# An antibody Fv against 2,4-dihydroxyhept-2-ene-1,7-dioic acid aldolase

The target, an aldolase from Alphaproteobacteria: MTLTAHVPTGHASRYLQQLCKHWGHKFETDFDAQQGRIALPMGAVRMTAAPEALTVTIEPKGDADVEQFKQVVVAHLDRFAFREGPLTFDWQ

The starting Fv: VH: QVQLVQSGAEVKKPGSSVKVSCKASGYSKGVYVDSWVRQAPGQGLEWIGGIEPVIDMLNYNAKFQGRVTITVDKSTTTAYMELSSLRSEDTAVYFCARTVLSYNNVKENVWGQGTTVTVSS VL: DIQMTQSPSSLSASVGDRVTITCKASQSIIDWYAWYQQKPGKAPKFLIYAMSNLASGVPDRFSGSGSGTDFTLTISSLQPEDFATYFCQQDDMTPTTFGQGTKLEIK

Backbone model:
């Protein structure tokens, strides 16, 4: 099961790279300026950066707390968005 | 808001270990990192390590790698820092601190009162 | 490790003075700088995070600025309760590191 958020921002590539670098110290990650993936204990995170939006997809493991997984991703991306204020995550 | 209460002062001999506790009370919402920082008498602040429990992200300062263990007991909401093979330069006040990640413009950072550890022969 | 070097190590100033404390990182920092205030016998108190954001309850006479390797904390009009030691911190790279501190003495 996957969930996807569309995140409007002009800084998508920067946030993608910052998050992948931050978690790359501990978790398996692979990224460039447009795409990234991170293997967290609760499941996979994938990101695609476009000029006006960041697309974030989570793939929770079978017993993961999905709302907590969303919170982890949101809290860390919002950390990098200090210049523009809290990001809006439209999860589907 | 969360409050962090640490265990009491300790006097230790060189070569022994110390385990400092940090109990969280009150409400702490969101994702957080619990950190340990020490301050030798008249000196600055030195980061020991930290833990983000939700994702099991544990980091130690390389200076302490092999001598320090940071753990969390979620059932008692208590974090622990254990430092082994103590020497006189480990004499310091040891602080726990919690940073709660709510969103980028509001960051909660709460410190315990400190635990004095004295290492003397 | 990123070394954080504060200057001055100490300073004396009068109530009402404008005070500036600087911090220099040994390599460029992208986002995460913080400033702390510490009074004798107390835990550090969070003042400034992410370069220039005031922590909750911090008076607006405190401000932070800087980029790259050079960062400043400014107190625009010094008050008696501002005597303390001030620390900068980088939290951009592990290990997080602190400056050595600046002791601010007030008459």
């Amino acid at each position: 099961m996957t969930l996807t958020a569309h995140v409007p921002t002009g800084h998508a590539s920067r946030y993608l790279q910052q998050l992948c670098k931050h978690w790359g110290h501990k978790f398996e990650t692979d990224f460039d300026a447009q795409q990234g993936r991170i293997a967290l204990p609760m499941g996979a995170v994938r990101m695609t950066a476009a000029p006006e939006a960041l697309t974030v997809t989570i793939e929770p493991k079978g017993d993961a707390d999905v709302e907590q997984f969303k919170q982890v991703v949101v809290a860390h991306l919002d950390r990098f968005a200090f210049r523009e204020g809290p990001l809006t995550f439209d999860w589907q | 808001q969360v409050q962090l209460v640490q265990s009491g002062a300790e006097v230790k001999k060189p070569g022994s270990s110390v385990k400092v506790s940090c109990k969280a009370s009150g409400y702490s919402k969101g994702v957080y990192v619990d950190s340990w920082v020490r301050q030798a008498p008249g000196q600055g602040l030195e980061w020991i390590g930290g833990i983000e429990p939700v994702i099991d992200m544990l980091n130690y300062n390389a200076k302490f790698q092999g001598r320090v263990t940071i753990t969390v007991d979620k059932s008692t909401t208590t974090a622990y820092m254990e430092l082994s093979s103590l020497r006189s330069e480990d004499t310091a006040v040891y602080f726990c601190a919690r940073t709660v990640l709510s969103y980028n413009n509001v960051k909660e950072n709460v410190w315990g009162q400190g635990t004095t550890v004295t290492v003397s022969s | 490790d990123i070394q954080m070097t504060q200057s001055p190590s100490s300073l004396s100033a009068s109530v009402g003075d404008r005070v500036t404390i600087t911090c220099k990182a040994s390599q460029s920092i992208i986002d995460w700088y913080a400033w702390y205030q510490q009074k004798p016998g107390k835990a550090p108190k969070f003042l400034i995070y992410a370069m220039s954001n005031l922590a909750s309850g911090v008076p607006d006479r405190f401000s932070g600025s800087g980029s790259g390797t050079d960062f400043t904390l400014t107190i625009s009009s010094l008050q008696p309760e501002d005597f303390a030691t001030y620390f900068c911190q980088q939290d951009d790279m592990t290990p997080t590191t602190f400056g050595q501190g600046t002791k601010l003495e007030i008459k």

Binder residues are marked HC (heavy chain) or LC (light chain), and unmarked residues belong to the target. Numbering is sequential along each chain, without an antibody scheme.

The site was largely helical. CDR-H2 lay against a hydrophobic patch of W23, F27, M42 and V72, CDR-H3 met A75 and H76, and the light chain covered R79 and F82. All structures were predicted, and every outcome was computed from them rather than measured. Each variant was made from, and compared with, the best design so far, called the parent sequence.

## CDR-H2 and the hydrophobic patch

The first variant combined HC I55V + HC N104G + LC M51F. HC I55 had packed against W23, F27, M42 and V72, while HC N104 grazed D78 and P86, and LC M51 grazed R83. The combination was predicted to be deleterious. The shorter valine lost W23, which may have outweighed the new packing of LC F51 on F82 and R83, though the substitutions were not separated.

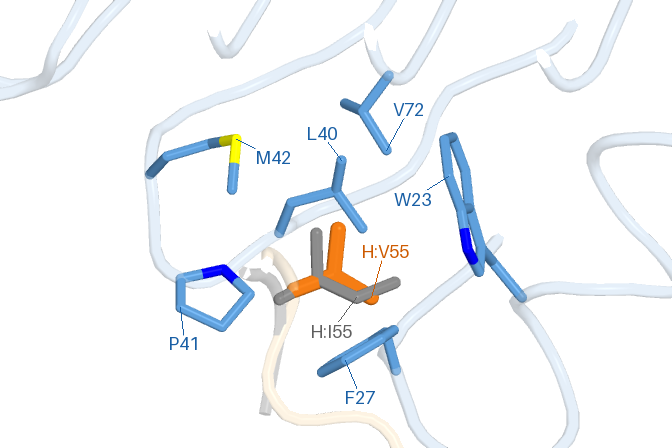
HC I55V beside W23, F27, M42 and V72, with the old side chain gray, the new one orange and target residues blue. Dashes in these pictures mark polar contacts in a single prediction; the description keeps to bonds found in a majority of the models.

HC E52N replaced a glutamate that hydrogen-bonded to H76. The modelled interface deteriorated sharply, and the Fv could no longer be placed reliably. Since this substitution stood alone, glutamate's reach, its charge or both probably mattered here.

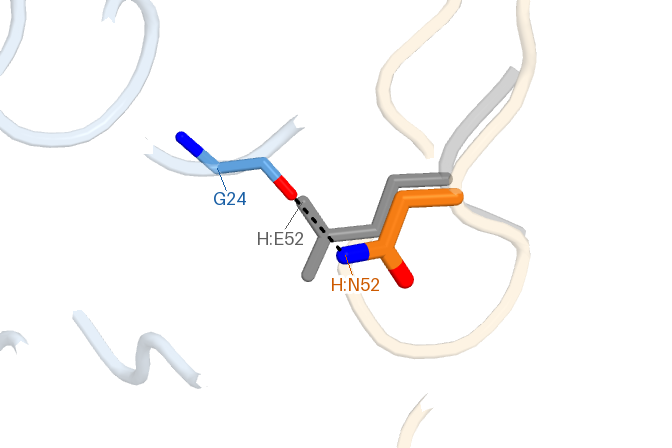
HC E52N near G24, with the old binder laid onto the new pose.

In HC I55V + HC N105I + LC D91W, the isoleucine on the patch changed along with HC N105, which had brushed F82, G85 and P86, and LC D91, which had held R79 by a salt bridge and a backbone hydrogen bond. The variant was predicted to be severely damaging, and no dependable pose emerged. Exchanging the arginine's charged partner for a bulky indole was a plausible cause, but was not isolated.

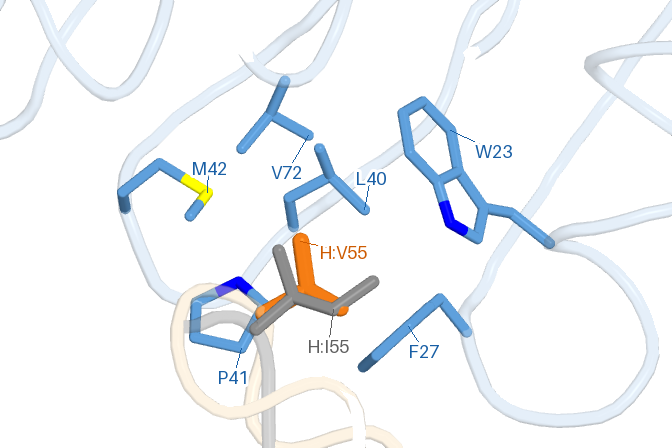
HC I55V among W23, F27, L40, P41, M42 and V72.

HC E52S + HC M57L + HC L58E altered the partner of H76, a methionine lying on W23, K26 and F27, and a leucine just touching K26. Together they were predicted to destabilize the complex greatly. The pose was too uncertain to interpret, although the result fitted a need for HC E52.

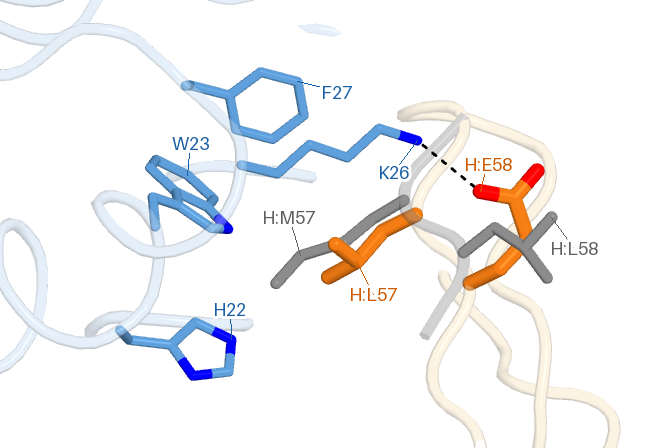
HC M57L + HC L58E beside H22, W23, K26 and F27.

Next came HC V54I + HC V106L + LC T94D. HC V54 had packed on Q68 and V72, and the other two had no stable contact. The modelled interface improved, and this became the parent sequence. HC I54 kept the same partners, HC L106 stayed clear, LC D94 lightly touched H25, and HC K107 no longer sat near the like-charged R79. Fuller packing or reduced repulsion may have helped, though the first variant had shed that repulsion without net benefit.

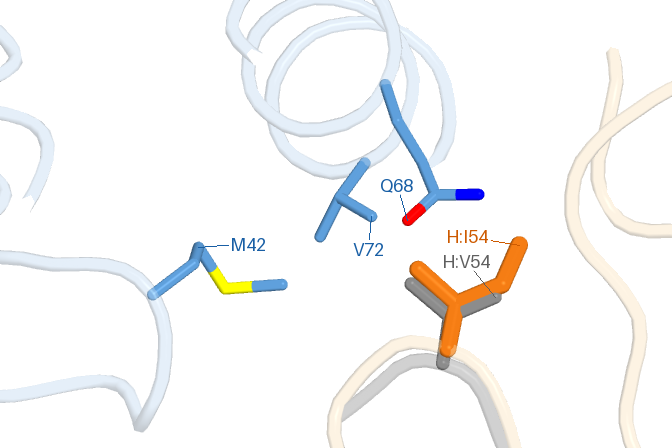
HC V54I with M42, Q68 and V72.

## CDR-H3 and its neighbours along the H76 helix

HC I55L + HC Y103P + HC L106G changed the isoleucine on the patch, a leucine without steady contacts, and a tyrosine that had packed on D78, F82, G85 and P86 and hydrogen-bonded to the F82 backbone. The set was predicted to be strongly deleterious. HC L55 retained the isoleucine's partners, whereas HC P103 only skimmed D78 and P86. Introducing proline and glycine together may have disturbed the conformation of CDR-H3.

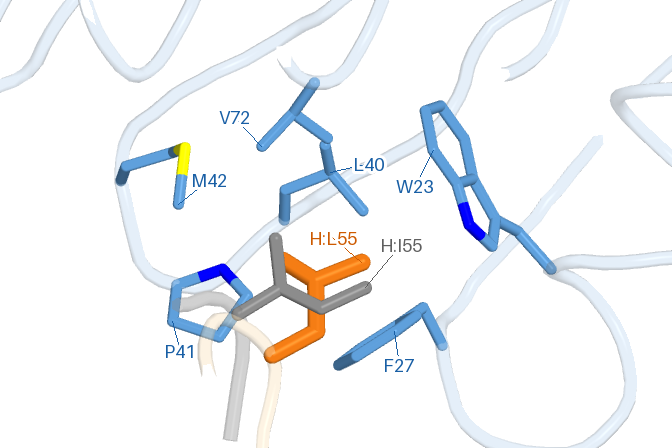
HC I55L against W23, F27, M42 and V72.

Before HC V31T + HC N59W + HC L101V, HC V31 had rested on Q71, V72 and A75, HC N59 had grazed K26, and HC L101 had packed on H76 and R79. The modelled interface deteriorated markedly. HC T31 made only glancing contacts, HC W59 found no steady partner, and HC V101 packed on A75 and H76. A more polar residue at HC 31 and a shorter one at HC 101 may have loosened the fit along the helix.

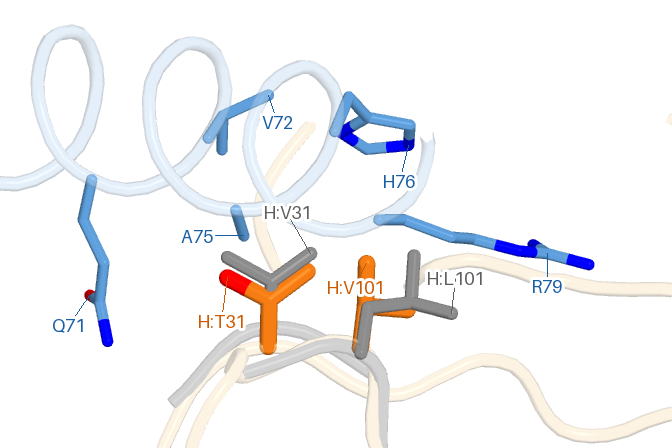
HC V31T + HC L101V along Q71, V72, A75, H76 and R79.

HC Y103V alone removed the ring that lay across D78, F82, G85 and P86. It was predicted to be neutral and was not carried forward. Valine packed on V74 instead, and HC L101 lost H76. The tyrosine's broad contacts therefore appeared replaceable, so their loss alone probably did not explain the proline-containing variant.

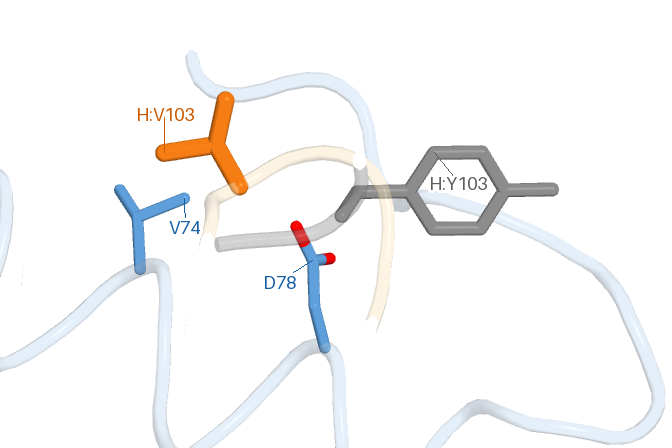
HC Y103V near V74 and D78, with the old binder superposed on the new pose.

HC I54N + HC L101Y exchanged two aliphatic residues, the first packed on Q68 and V72 and the second on H76 and R79. The pair was predicted to be highly damaging and left the binding geometry unresolved. Asparagine may have been too polar beside V72, or tyrosine too large against the helix.

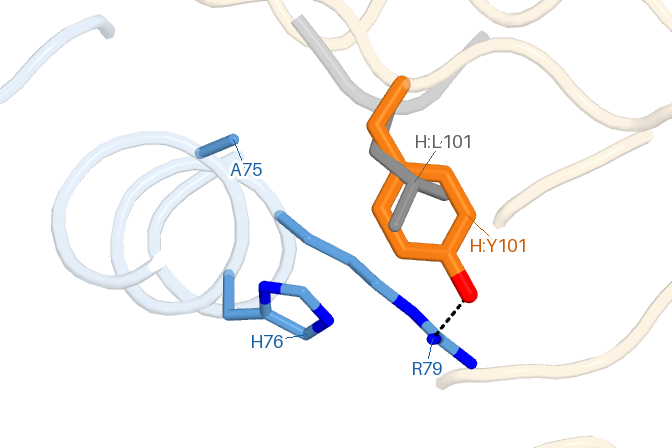
HC L101Y beside A75, H76 and R79.

HC M57Y + LC W32D replaced the methionine on W23, K26 and F27 and a tryptophan that packed on R79 and hydrogen-bonded to its backbone. This was predicted to destabilize the complex substantially. HC Y57 lost W23, while LC D32 formed a salt bridge with R79. The new charge pair apparently could not make up for the packing surrendered at the two positions.

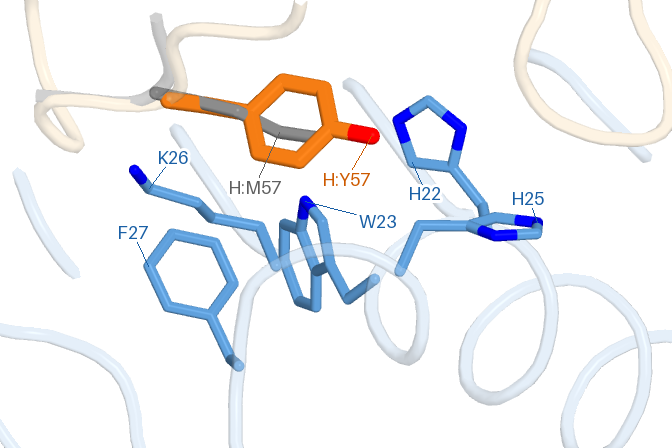
HC M57Y with H22, W23, H25, K26 and F27.

HC S102G removed a small side chain in marginal contact with A75. It was predicted to be beneficial and entered the parent sequence. Glycine itself only brushed A75 and D78, while LC N53 replaced LC D31 against F82. These contacts did not clearly explain the gain; extra backbone freedom may have let the loop settle better.

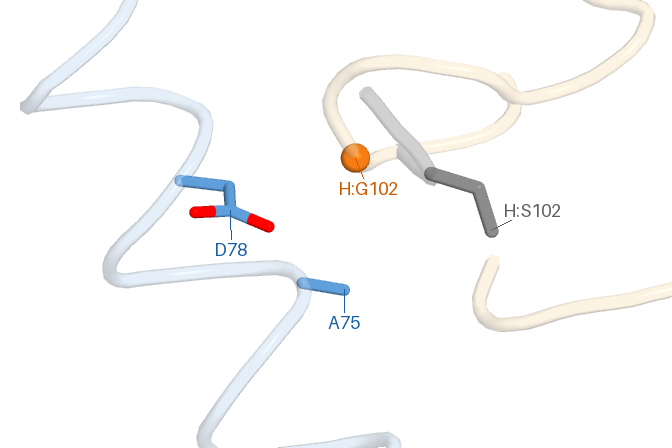
HC S102G next to A75 and D78.

HC L101I + HC G102T + HC N109D changed that glycine, the adjacent leucine now packed on H76, and an asparagine with no persistent contact. The modelled interface deteriorated steeply. HC I101 packed on A75, HC T102 made no steady contact, and HC Y103 came away from D78 and F82. A β-branched residue in place of glycine could have reshaped the loop, though the other substitutions may have contributed.

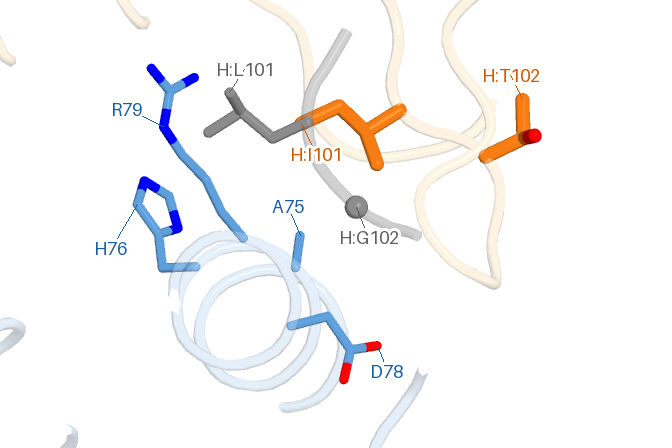
HC L101I + HC G102T facing A75, H76, D78 and R79.

## Where both chains surround R79

In HC L101R + LC D31Y, the leucine had packed on H76 and the aspartate had formed a salt bridge with R83. The variant was predicted to be deleterious. HC R101 kept H76 but brought a positive charge close to R79, and LC Y31 traded the salt bridge for packing on F82. Either electrostatic change could have been responsible.

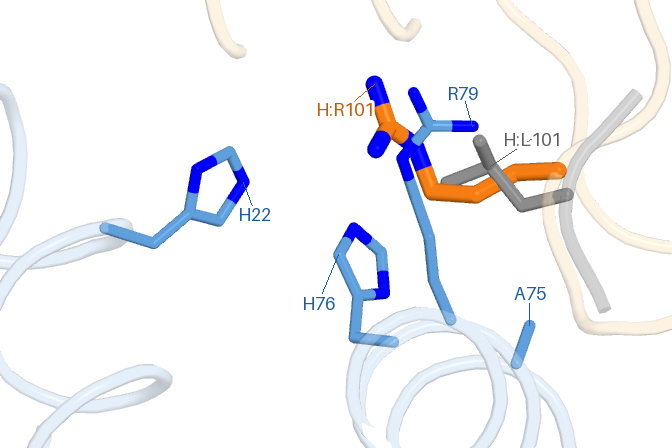
HC L101R among H22, A75, H76 and R79.

HC L101I + LC P95T altered the same leucine on H76 and a proline with no regular target contact. The pair was predicted to be advantageous and became the parent sequence. HC I101 packed across A75, H76 and R79. LC T95 still lacked a steady contact, but nearby LC M93 gained H22, H76 and R79. Isoleucine may have fitted better with HC G102 retained, or removing proline may have repositioned CDR-L3; neither substitution was tested alone.

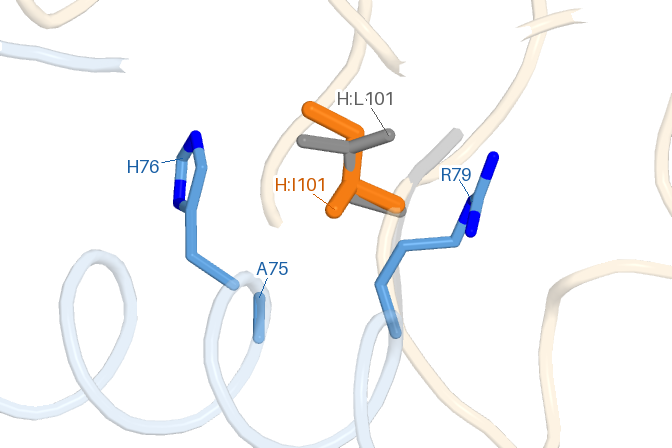
HC L101I against A75, H76 and R79.

HC I55E + LC W32D + LC M93D put acids in place of the isoleucine on the hydrophobic patch, the tryptophan on R79 and F82, and the methionine on H22, H76, R79 and F80. The result was predicted to be very damaging. HC E55 hydrogen-bonded to W23 and H76, and LC D93 to H22, but LC D32 merely grazed F82. The new bonds probably could not repay the lost packing and the cost of desolvating carboxylates.

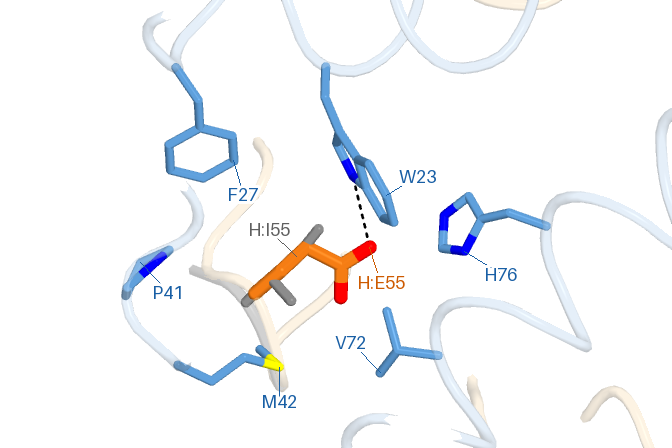
HC I55E with W23, F27, M42, V72 and H76.

HC G102Y + LC D31F + LC M93N replaced the glycine skimming A75, D78 and R79, an aspartate now paired with R79, and the same CDR-L3 methionine. The modelled interface deteriorated. HC Y102 only brushed Q71, and LC F31 packed on F80 without the salt bridge. LC N93 hydrogen-bonded to H22 and R79 and kept F80, but lost H76, as did HC I101. Bulk in CDR-H3, the missing charge and thinner packing were all plausible contributors.

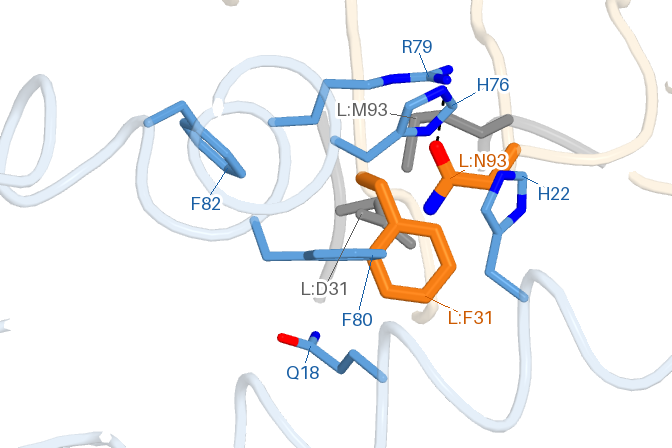
LC M93N + LC D31F near H22, H76, R79, F80 and F82.

## The whole interface

The best design carried HC V54I + HC L101I + HC S102G + HC V106L + LC T94D + LC P95T. Together these were predicted to stabilize the complex greatly relative to the start, and the interface was modelled with confidence.

Its sequence: VH: QVQLVQSGAEVKKPGSSVKVSCKASGYSKGVYVDSWVRQAPGQGLEWIGGIEPIIDMLNYNAKFQGRVTITVDKSTTTAYMELSSLRSEDTAVYFCARTVIGYNNLKENVWGQGTTVTVSS VL: DIQMTQSPSSLSASVGDRVTITCKASQSIIDWYAWYQQKPGKAPKFLIYAMSNLASGVPDRFSGSGSGTDFTLTISSLQPEDFATYFCQQDDMDTTTFGQGTKLEIK

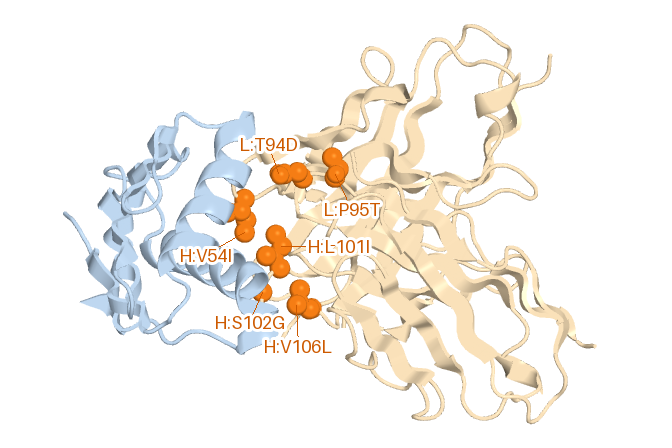
The final complex, with the target pale blue, the binder pale orange and side chains that differ from the start as orange spheres.

The predictions favored nonpolar side chains over the hydrophobic patch and adjoining helix: HC I55 and HC M57 reaching W23 and F27, HC V31 and HC I54 on V72, and HC I101 across A75, H76 and R79. Single substitutions gave the clearest evidence, supporting glutamate at HC 52 beside H76 and glycine at HC 102, while HC 103 accepted valine as well as tyrosine.

Around R79, the favored arrangement combined salt bridges from LC D31 and LC D91 with packing from the larger LC W32 and LC M93, and nearby LC D94 hydrogen-bonded to H22 and H25. With the caution due to grouped substitutions, the predictions argued against shortening the packing residues or making them polar, removing the acids around R79, placing a positive charge or an aromatic ring at HC 101, and adding bulk at HC 102.